# Reading a nanobody interface, one side chain at a time

Our target is a DUF7674 domain-containing protein from Spirosoma, possibly just one domain of it. The site is formed mainly by two helical stretches and their neighboring loops.

Here is the target: MRTTIDQTNLRQLLAEQIPEAAATFKALPGGTSVFVTLHKLCEVTSVLAHQNRFRAVKHCLLAAEDLLLHAEPRISNAVCSVYVFQLSRLLDKRDARAEVIHYLLPKALRAEYRRQITSCLP

And here is our starting nanobody: QVQLVESGGGLVQPGGSLRLSCVDSRSLISNSDLNWYRQAPGKERELVAALVLNRFRAYADSVKGRFTISRDNAKNTVYLQMRDLKPEDTAVYYCNLEPPVPGRLVPWGQGTQVTVSS

Computed backbone of the complex, before any changes:
Amino acid sequence: MRTTIDQTNLRQLLAEQIPEAAATFKALPGGTSVFVTLHKLCEVTSVLAHQNRFRAVKHCLLAAEDLLLHAEPRISNAVCSVYVFQLSRLLDKRDARAEVIHYLLPKALRAEYRRQITSCLP
Amino acid sequence: QVQLVESGGGLVQPGGSLRLSCVDSRSLISNSDLNWYRQAPGKERELVAALVLNRFRAYADSVKGRFTISRDNAKNTVYLQMRDLKPEDTAVYYCNLEPPVPGRLVPWGQGTQVTVSS
């Protein structure tokens, strides 16, 4: 049984779920906001993607999916407004990396990405 | 330490075919994500093909339909089958892999030159 994901356990959960970046999340100061933490997750995801470390990218995407589905509303909203919004920079490209990331995208994150790109049409 | 050896390049006419090979000294190919890159002079190394989670193959738009990534676990080899080669495919080709364990260091091999010209 999992404790509700909130600001107090967010950093630790991300460090556990993303071993490739555990040090990065552990280094965030106590009290780091949800907003800043989700921006950091996006930065980590982007760096790993540009290195074509797709197993590590999948860990990031699964962690974000878990937050979207199971975290308190402030965190799940930040996944949409910060993480998925920024992730579009990788997903909108027409290269092999983007194809892999589209393949790896979990169901709820995929639905949110699709919602965002259709909401921006004139 | 993982060492990657690319081979199978050469000079080929436009429209021709080549199959590149990459052999891994530590037998990690069966458990790793596999990538092929190319680098033309003065350009950055670009990802041209990936085989991810043992199932999903992705290709750069410029090579889609012409290149195929595959592997042979028994020979510890990953391949890039290139068909309908064009002058813009001229580059040094490299393989790389991402092992399932974090903290990888997989040095680049020397690559194999592909030259497409009349």

Numbering runs sequentially along each chain, without an antibody scheme. Every structure and outcome we discuss is a computed prediction, and none comes from an experiment.

The target offers a hydrophobic patch, F54, A96, V100, Y103 and L104, bordered by charges such as R53, R55, K58 and E99. The binder covers this patch with CDR2 and the framework residue L47. Its CDR1 meets target R55, and its CDR3 reaches target residues 53 to 55 and the loop at P19 and E20. In each round, we compare a variant with the best design so far, the parent sequence.

## 1. A58G

We begin in CDR2 with A58G, which ranks lower than the parent sequence. The alanine's methyl group rests against target A96, while glycine only grazes the area. Nearby, binder F56 slips from target E99 and V100 toward L104, and binder E98 loses its hydrogen bond to the backbone of target R55. That methyl probably helps seat the loop.

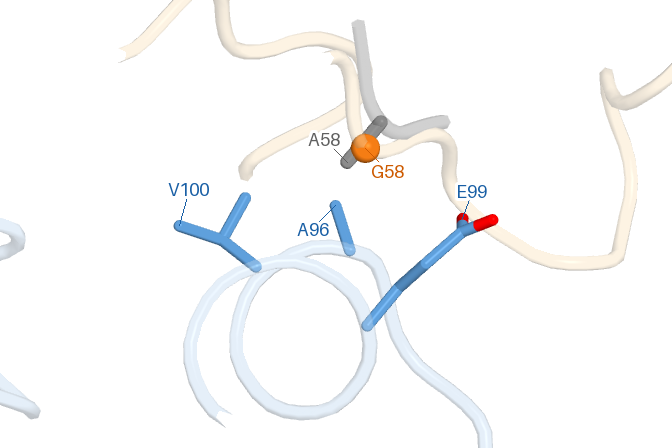
A58G beside target A96, E99 and V100, with the old side chain gray, the new one orange and target residues blue. Throughout, dashed lines are the polar contacts of just the one model drawn; the description keeps to bonds found in a majority of the models.

## 2. E98I

E98I, in CDR3, is predicted to weaken binding. Glutamate lies along target R53 and R55 and hydrogen-bonds to the backbone of F54 and R55. Isoleucine keeps the R53 contact, but its side chain cannot form hydrogen bonds. Binder N31 also loses its bond to target R55. This spot appears to call for a polar anchor.

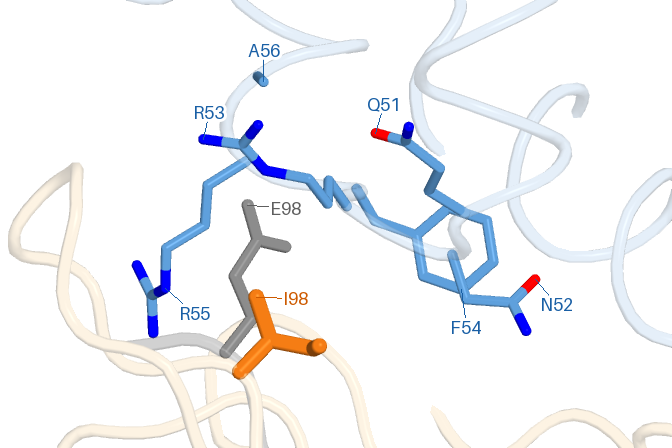
E98I with target residues Q51 through A56.

## 3. F56S/Y59N

Two CDR2 changes together, F56S/Y59N, rank far lower. In the parent sequence, F56 nestles against target E99, V100 and Y103, whereas Y59 only skims A96 and E99. The variant has no reliable predicted placement. We might suspect the loss of the phenylalanine ring, but this round cannot separate the changes.

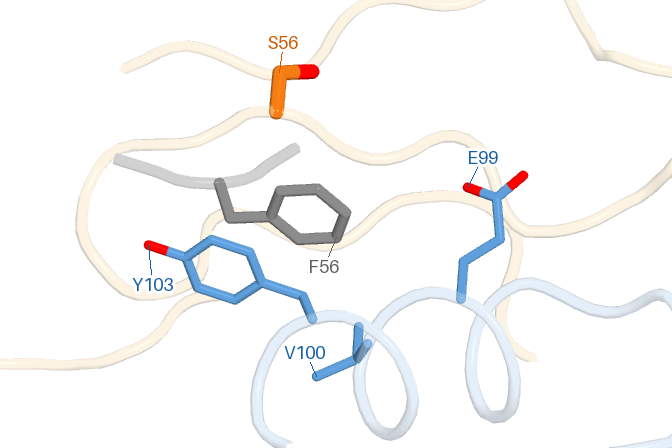
F56S, laid onto the parent's pose, with target E99, V100 and Y103.

## 4. F56W

With F56W, predicted binding weakens sharply. Tryptophan is aromatic too, yet the binder no longer settles convincingly on the target. Perhaps the double ring is too large for the space by target V100 and Y103.

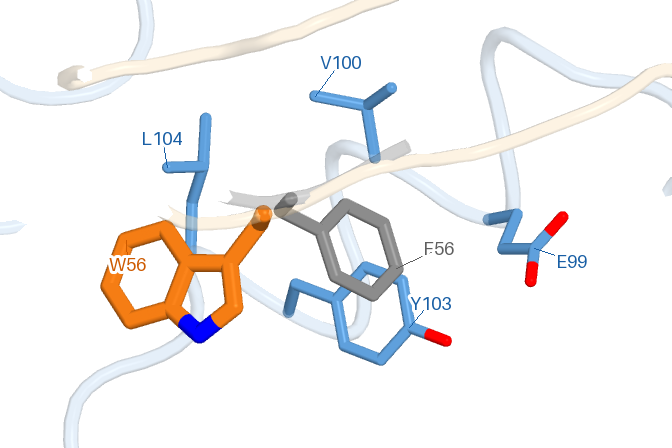
F56W among target E99, V100, Y103 and L104.

## 5. V52I

Next comes V52I in CDR2, and it ranks far lower. Valine sits against target F54 and V100, in the middle of the hydrophobic patch. Isoleucine adds just one carbon, yet the predicted arrangement becomes uncertain. That suggests a very close fit.

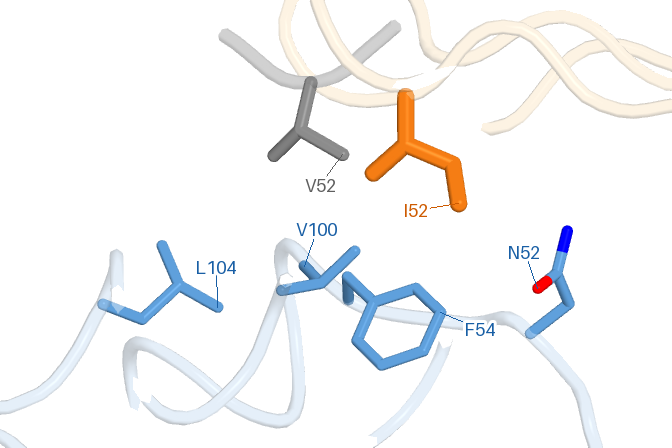
V52I near target N52, F54, V100 and L104.

## 6. F56V

F56V is predicted to weaken binding greatly, and no dependable complex emerges. Valine is hydrophobic, but short and branched. It probably cannot span target E99, V100 and Y103 as the flat ring does.

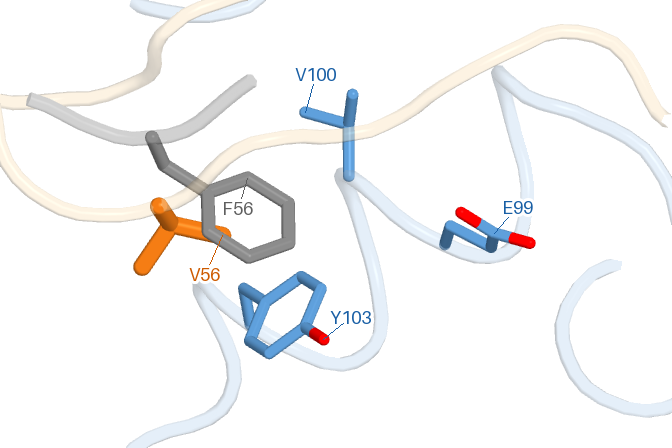
F56V facing target E99, V100 and Y103.

## 7. P100H

In CDR3, P100H ranks lower. Proline hardly meets target R55, while histidine lies against it and forms a hydrogen bond. But that arginine loses its CDR1 partners: the backbone hydrogen bond from N31 and the salt bridge from D33. The new contact seems to compete with existing ones, and replacing proline may also loosen the loop.

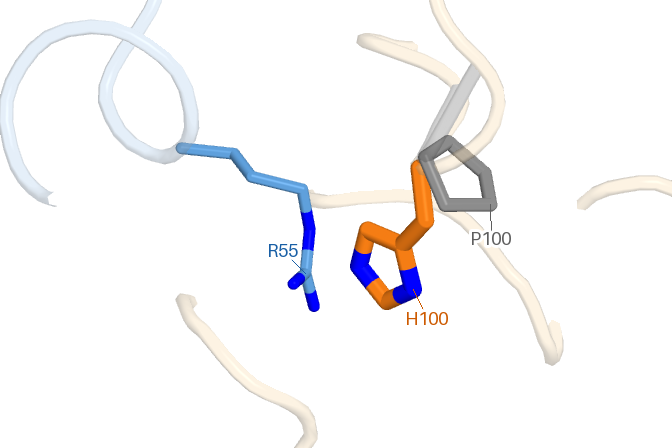
P100H next to target R55.

## 8. F56S

On its own, F56S ranks far lower, again without a trustworthy placement. Serine is too small to replace the ring against target E99, V100 and Y103. So this change is enough to produce a drop like that in round 3, and the effect of Y59N remains unknown.

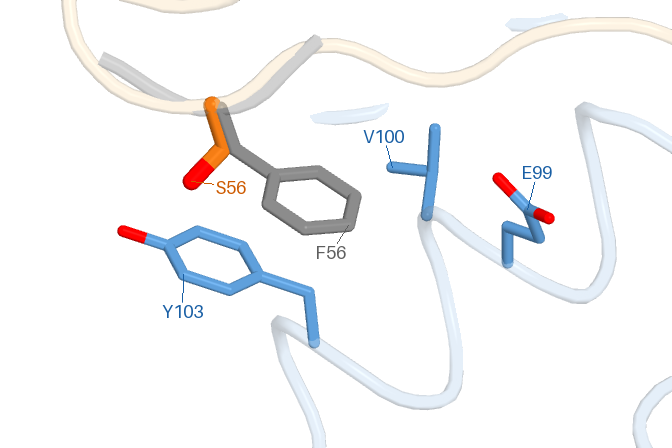
F56S alone, overlaid on the parent's pose, with target E99, V100 and Y103.

## 9. F56Y

For F56Y, we see weaker predicted binding. Tyrosine stays against target Y103 but gives up the close contacts with E99 and V100, and binder P102 loses target E20. Keeping the ring seems to preserve the overall placement, while the added hydroxyl may shift it off the hydrophobic surface.

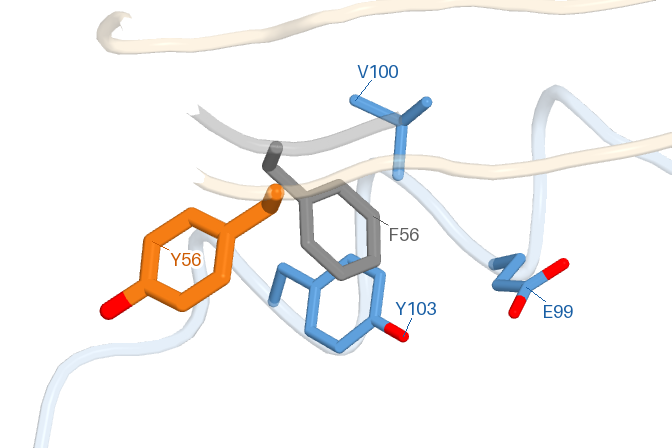
F56Y alongside target E99, V100 and Y103.

## 10. N35Y/A50L

N35Y/A50L, spanning CDR1 and CDR2, ranks far lower. Originally, N35 just brushes target N52 and F54, and A50 brushes F54 and V100. With both enlarged, the complex cannot be modelled with confidence. Light contact may not mean spare room, though we cannot say which change is responsible.

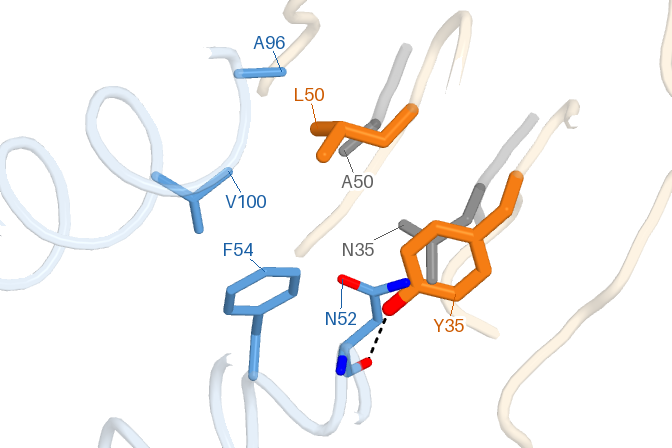
N35Y/A50L around target N52, F54, A96 and V100.

## 11. D33N/P102Y

D33N/P102Y, in CDR1 and CDR3, is predicted to strengthen binding. Asparagine gives up the aspartate's salt bridge to target R55 and only lightly meets F54 and R55. Tyrosine lies against target P19 and E20, as proline did, and binder E98 gains contact with target F54.

The anchor at E98 may be better seated, but the contacts do not clearly explain the gain, and neither change is tested alone. Both go forward into the new parent sequence.

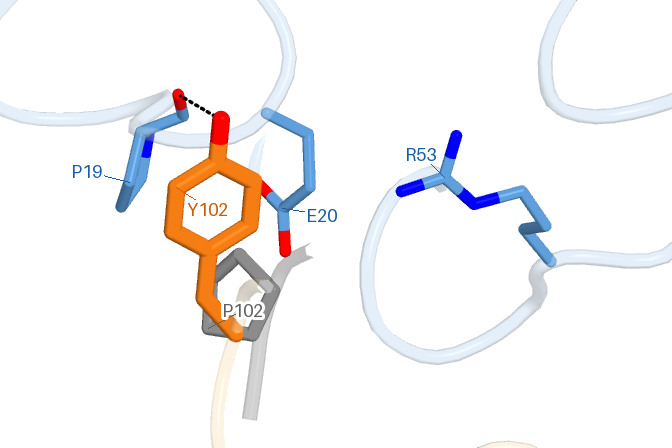
P102Y with target P19, E20 and R53.

## 12. Y102D

Y102D leaves the ranking about level. The tyrosine's contact with target P19 and E20 gives way to a faint approach to E20 and R53. The ring therefore looks dispensable, which hints that D33N mattered in the previous round, without proving it. The parent sequence keeps Y102.

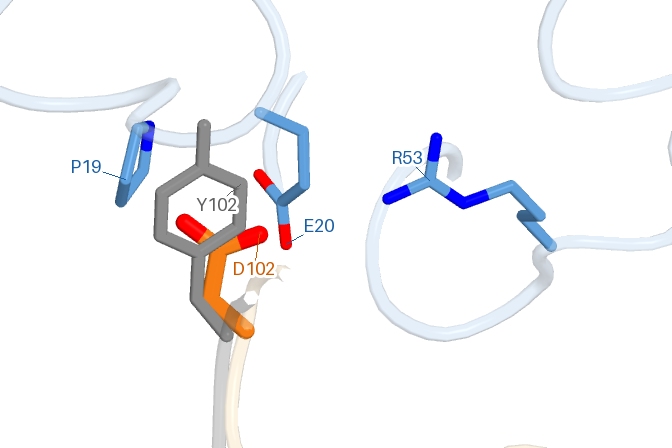
Y102D near target P19, E20 and R53.

## 13. R55V

Changing the binder's own arginine in CDR2, R55V, makes little difference to predicted binding. Both side chains only graze target Y103. A position so lightly engaged can plausibly accept very different chemistry. We keep the arginine.

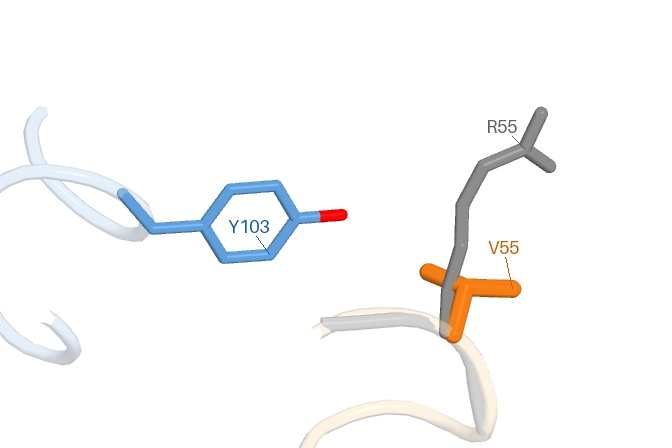
Binder R55V beside target Y103.

## 14. A50Y/L53M

The CDR2 pair A50Y/L53M ranks far lower, with no convincing placement. In the parent sequence, A50 sits just off target F54 and V100, and L53 leans on L104. As in round 10, a bulky residue at binder position 50 accompanies a large drop. Crowding is plausible, but each time a second change clouds the reading.

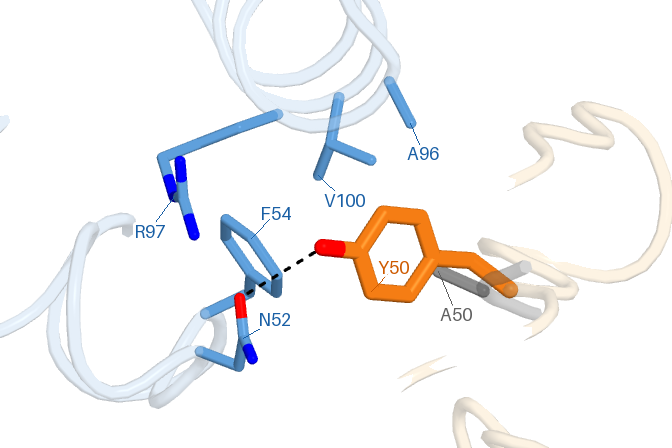
A50Y among target N52, F54, A96, R97 and V100.

## 15. V52K

V52K is predicted to weaken binding severely, leaving the binder's position uncertain. Lysine would bring a long, charged side chain against target F54 and V100, where burying a charge is costly. Together with isoleucine, it suggests that this pocket accepts little more than a valine.

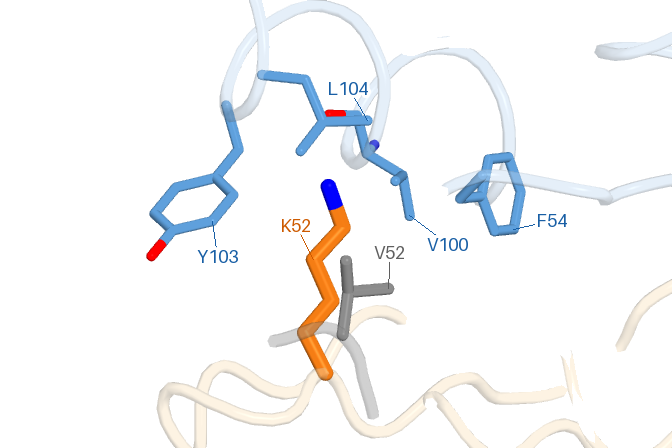
V52K, laid onto the parent's pose, with target F54, V100, Y103 and L104.

## 16. F56H

F56H ranks lower than the parent sequence. Histidine retains target Y103 and hydrogen-bonds to E99, but loses the close contact with V100. Binder A58 also leaves target A96, while D61 picks up target R94. As with tyrosine, a polar single ring seems to hold the placement but to suit V100 less well than phenylalanine.

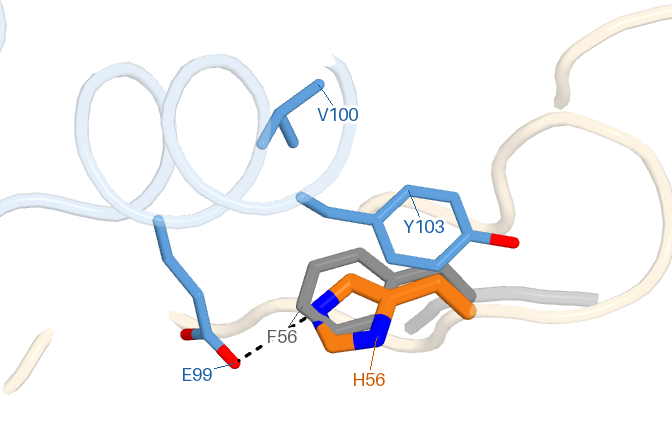
F56H facing target E99, V100 and Y103.

## 17. E98W/P100Q

With E98W/P100Q in CDR3, the design ranks far lower and has no reliable bound arrangement. The parent's E98 lies along target R53, F54 and R55 and hydrogen-bonds to the backbone of F54, R55 and A56, while P100 scarcely reaches R55. Tryptophan cannot accept those bonds. Losing them would fit round 2, although replacing the proline may contribute too.

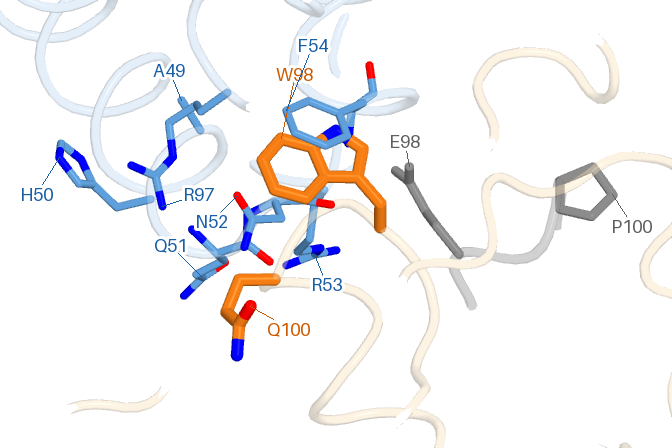
E98W/P100Q, overlaid on the parent's pose, with target A49 through F54 and R97.

## 18. L53D

L53D, in CDR2, is predicted to strengthen binding. Leucine rests on target L104. Aspartate instead forms a salt bridge with target K58 and lies against Y103, making a hydrogen bond to it. Binder L47 also gains contact with target R97. At this rim of the hydrophobic patch, a charge with suitable partners appears to be worth more than another nonpolar contact. We keep the change.

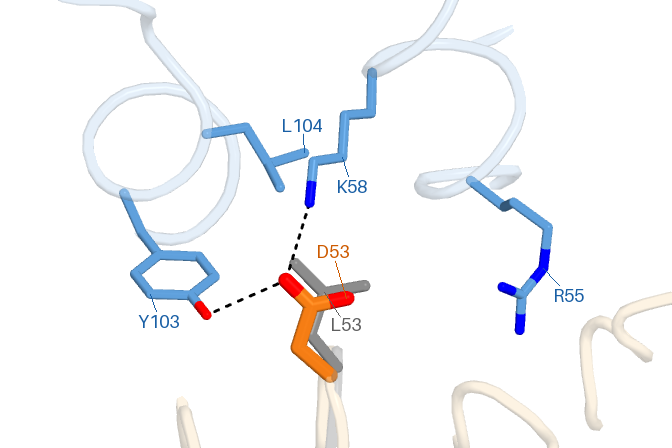
L53D with target R55, K58, Y103 and L104.

## What this target wants from a binder

The best design carries D33N/L53D/P102Y. It ranks far higher than the start, and its interface is predicted with confidence.

Here is its sequence: QVQLVESGGGLVQPGGSLRLSCVDSRSLISNSNLNWYRQAPGKERELVAALVDNRFRAYADSVKGRFTISRDNAKNTVYLQMRDLKPEDTAVYYCNLEPPVYGRLVPWGQGTQVTVSS

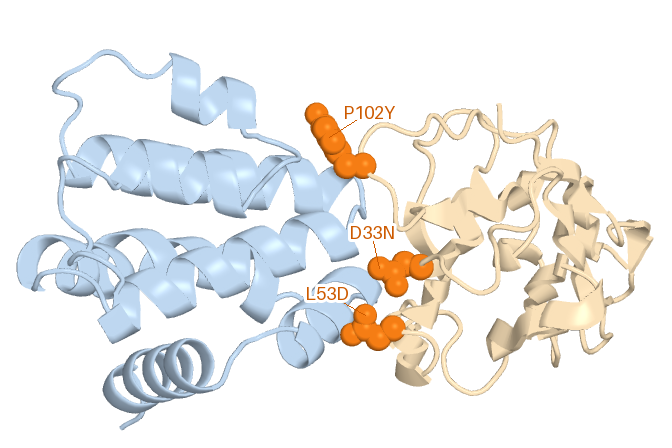
The whole final complex, with the target pale blue, the binder pale orange and side chains that differ from the start as orange spheres.

The predictions favor a closely fitted hydrophobic center in CDR2: valine at binder position 52 against target F54 and V100, phenylalanine at 56 across target E99, V100 and Y103, and alanine at 58 against target A96. Every replacement tried at these positions ranks lower. Keeping binder position 50 small also looks prudent, though that evidence comes only from paired changes.

Around this center, they favor polar side chains with specific partners: glutamate at binder position 98 to grip the target backbone from F54 to A56, and aspartate at 53 to meet target K58 and Y103. The final model also has framework salt bridges, binder D61 to target R94 and K64 to target E99, which no round tests directly.

Binder positions 55 and 102 look more forgiving, and the salt bridge from position 33 appears dispensable, at least alongside P102Y. The predictions argue against extra bulk or charge in the center, against removing the E98 anchor, and against trading P100 for a contact that displaces the other partners of target R55.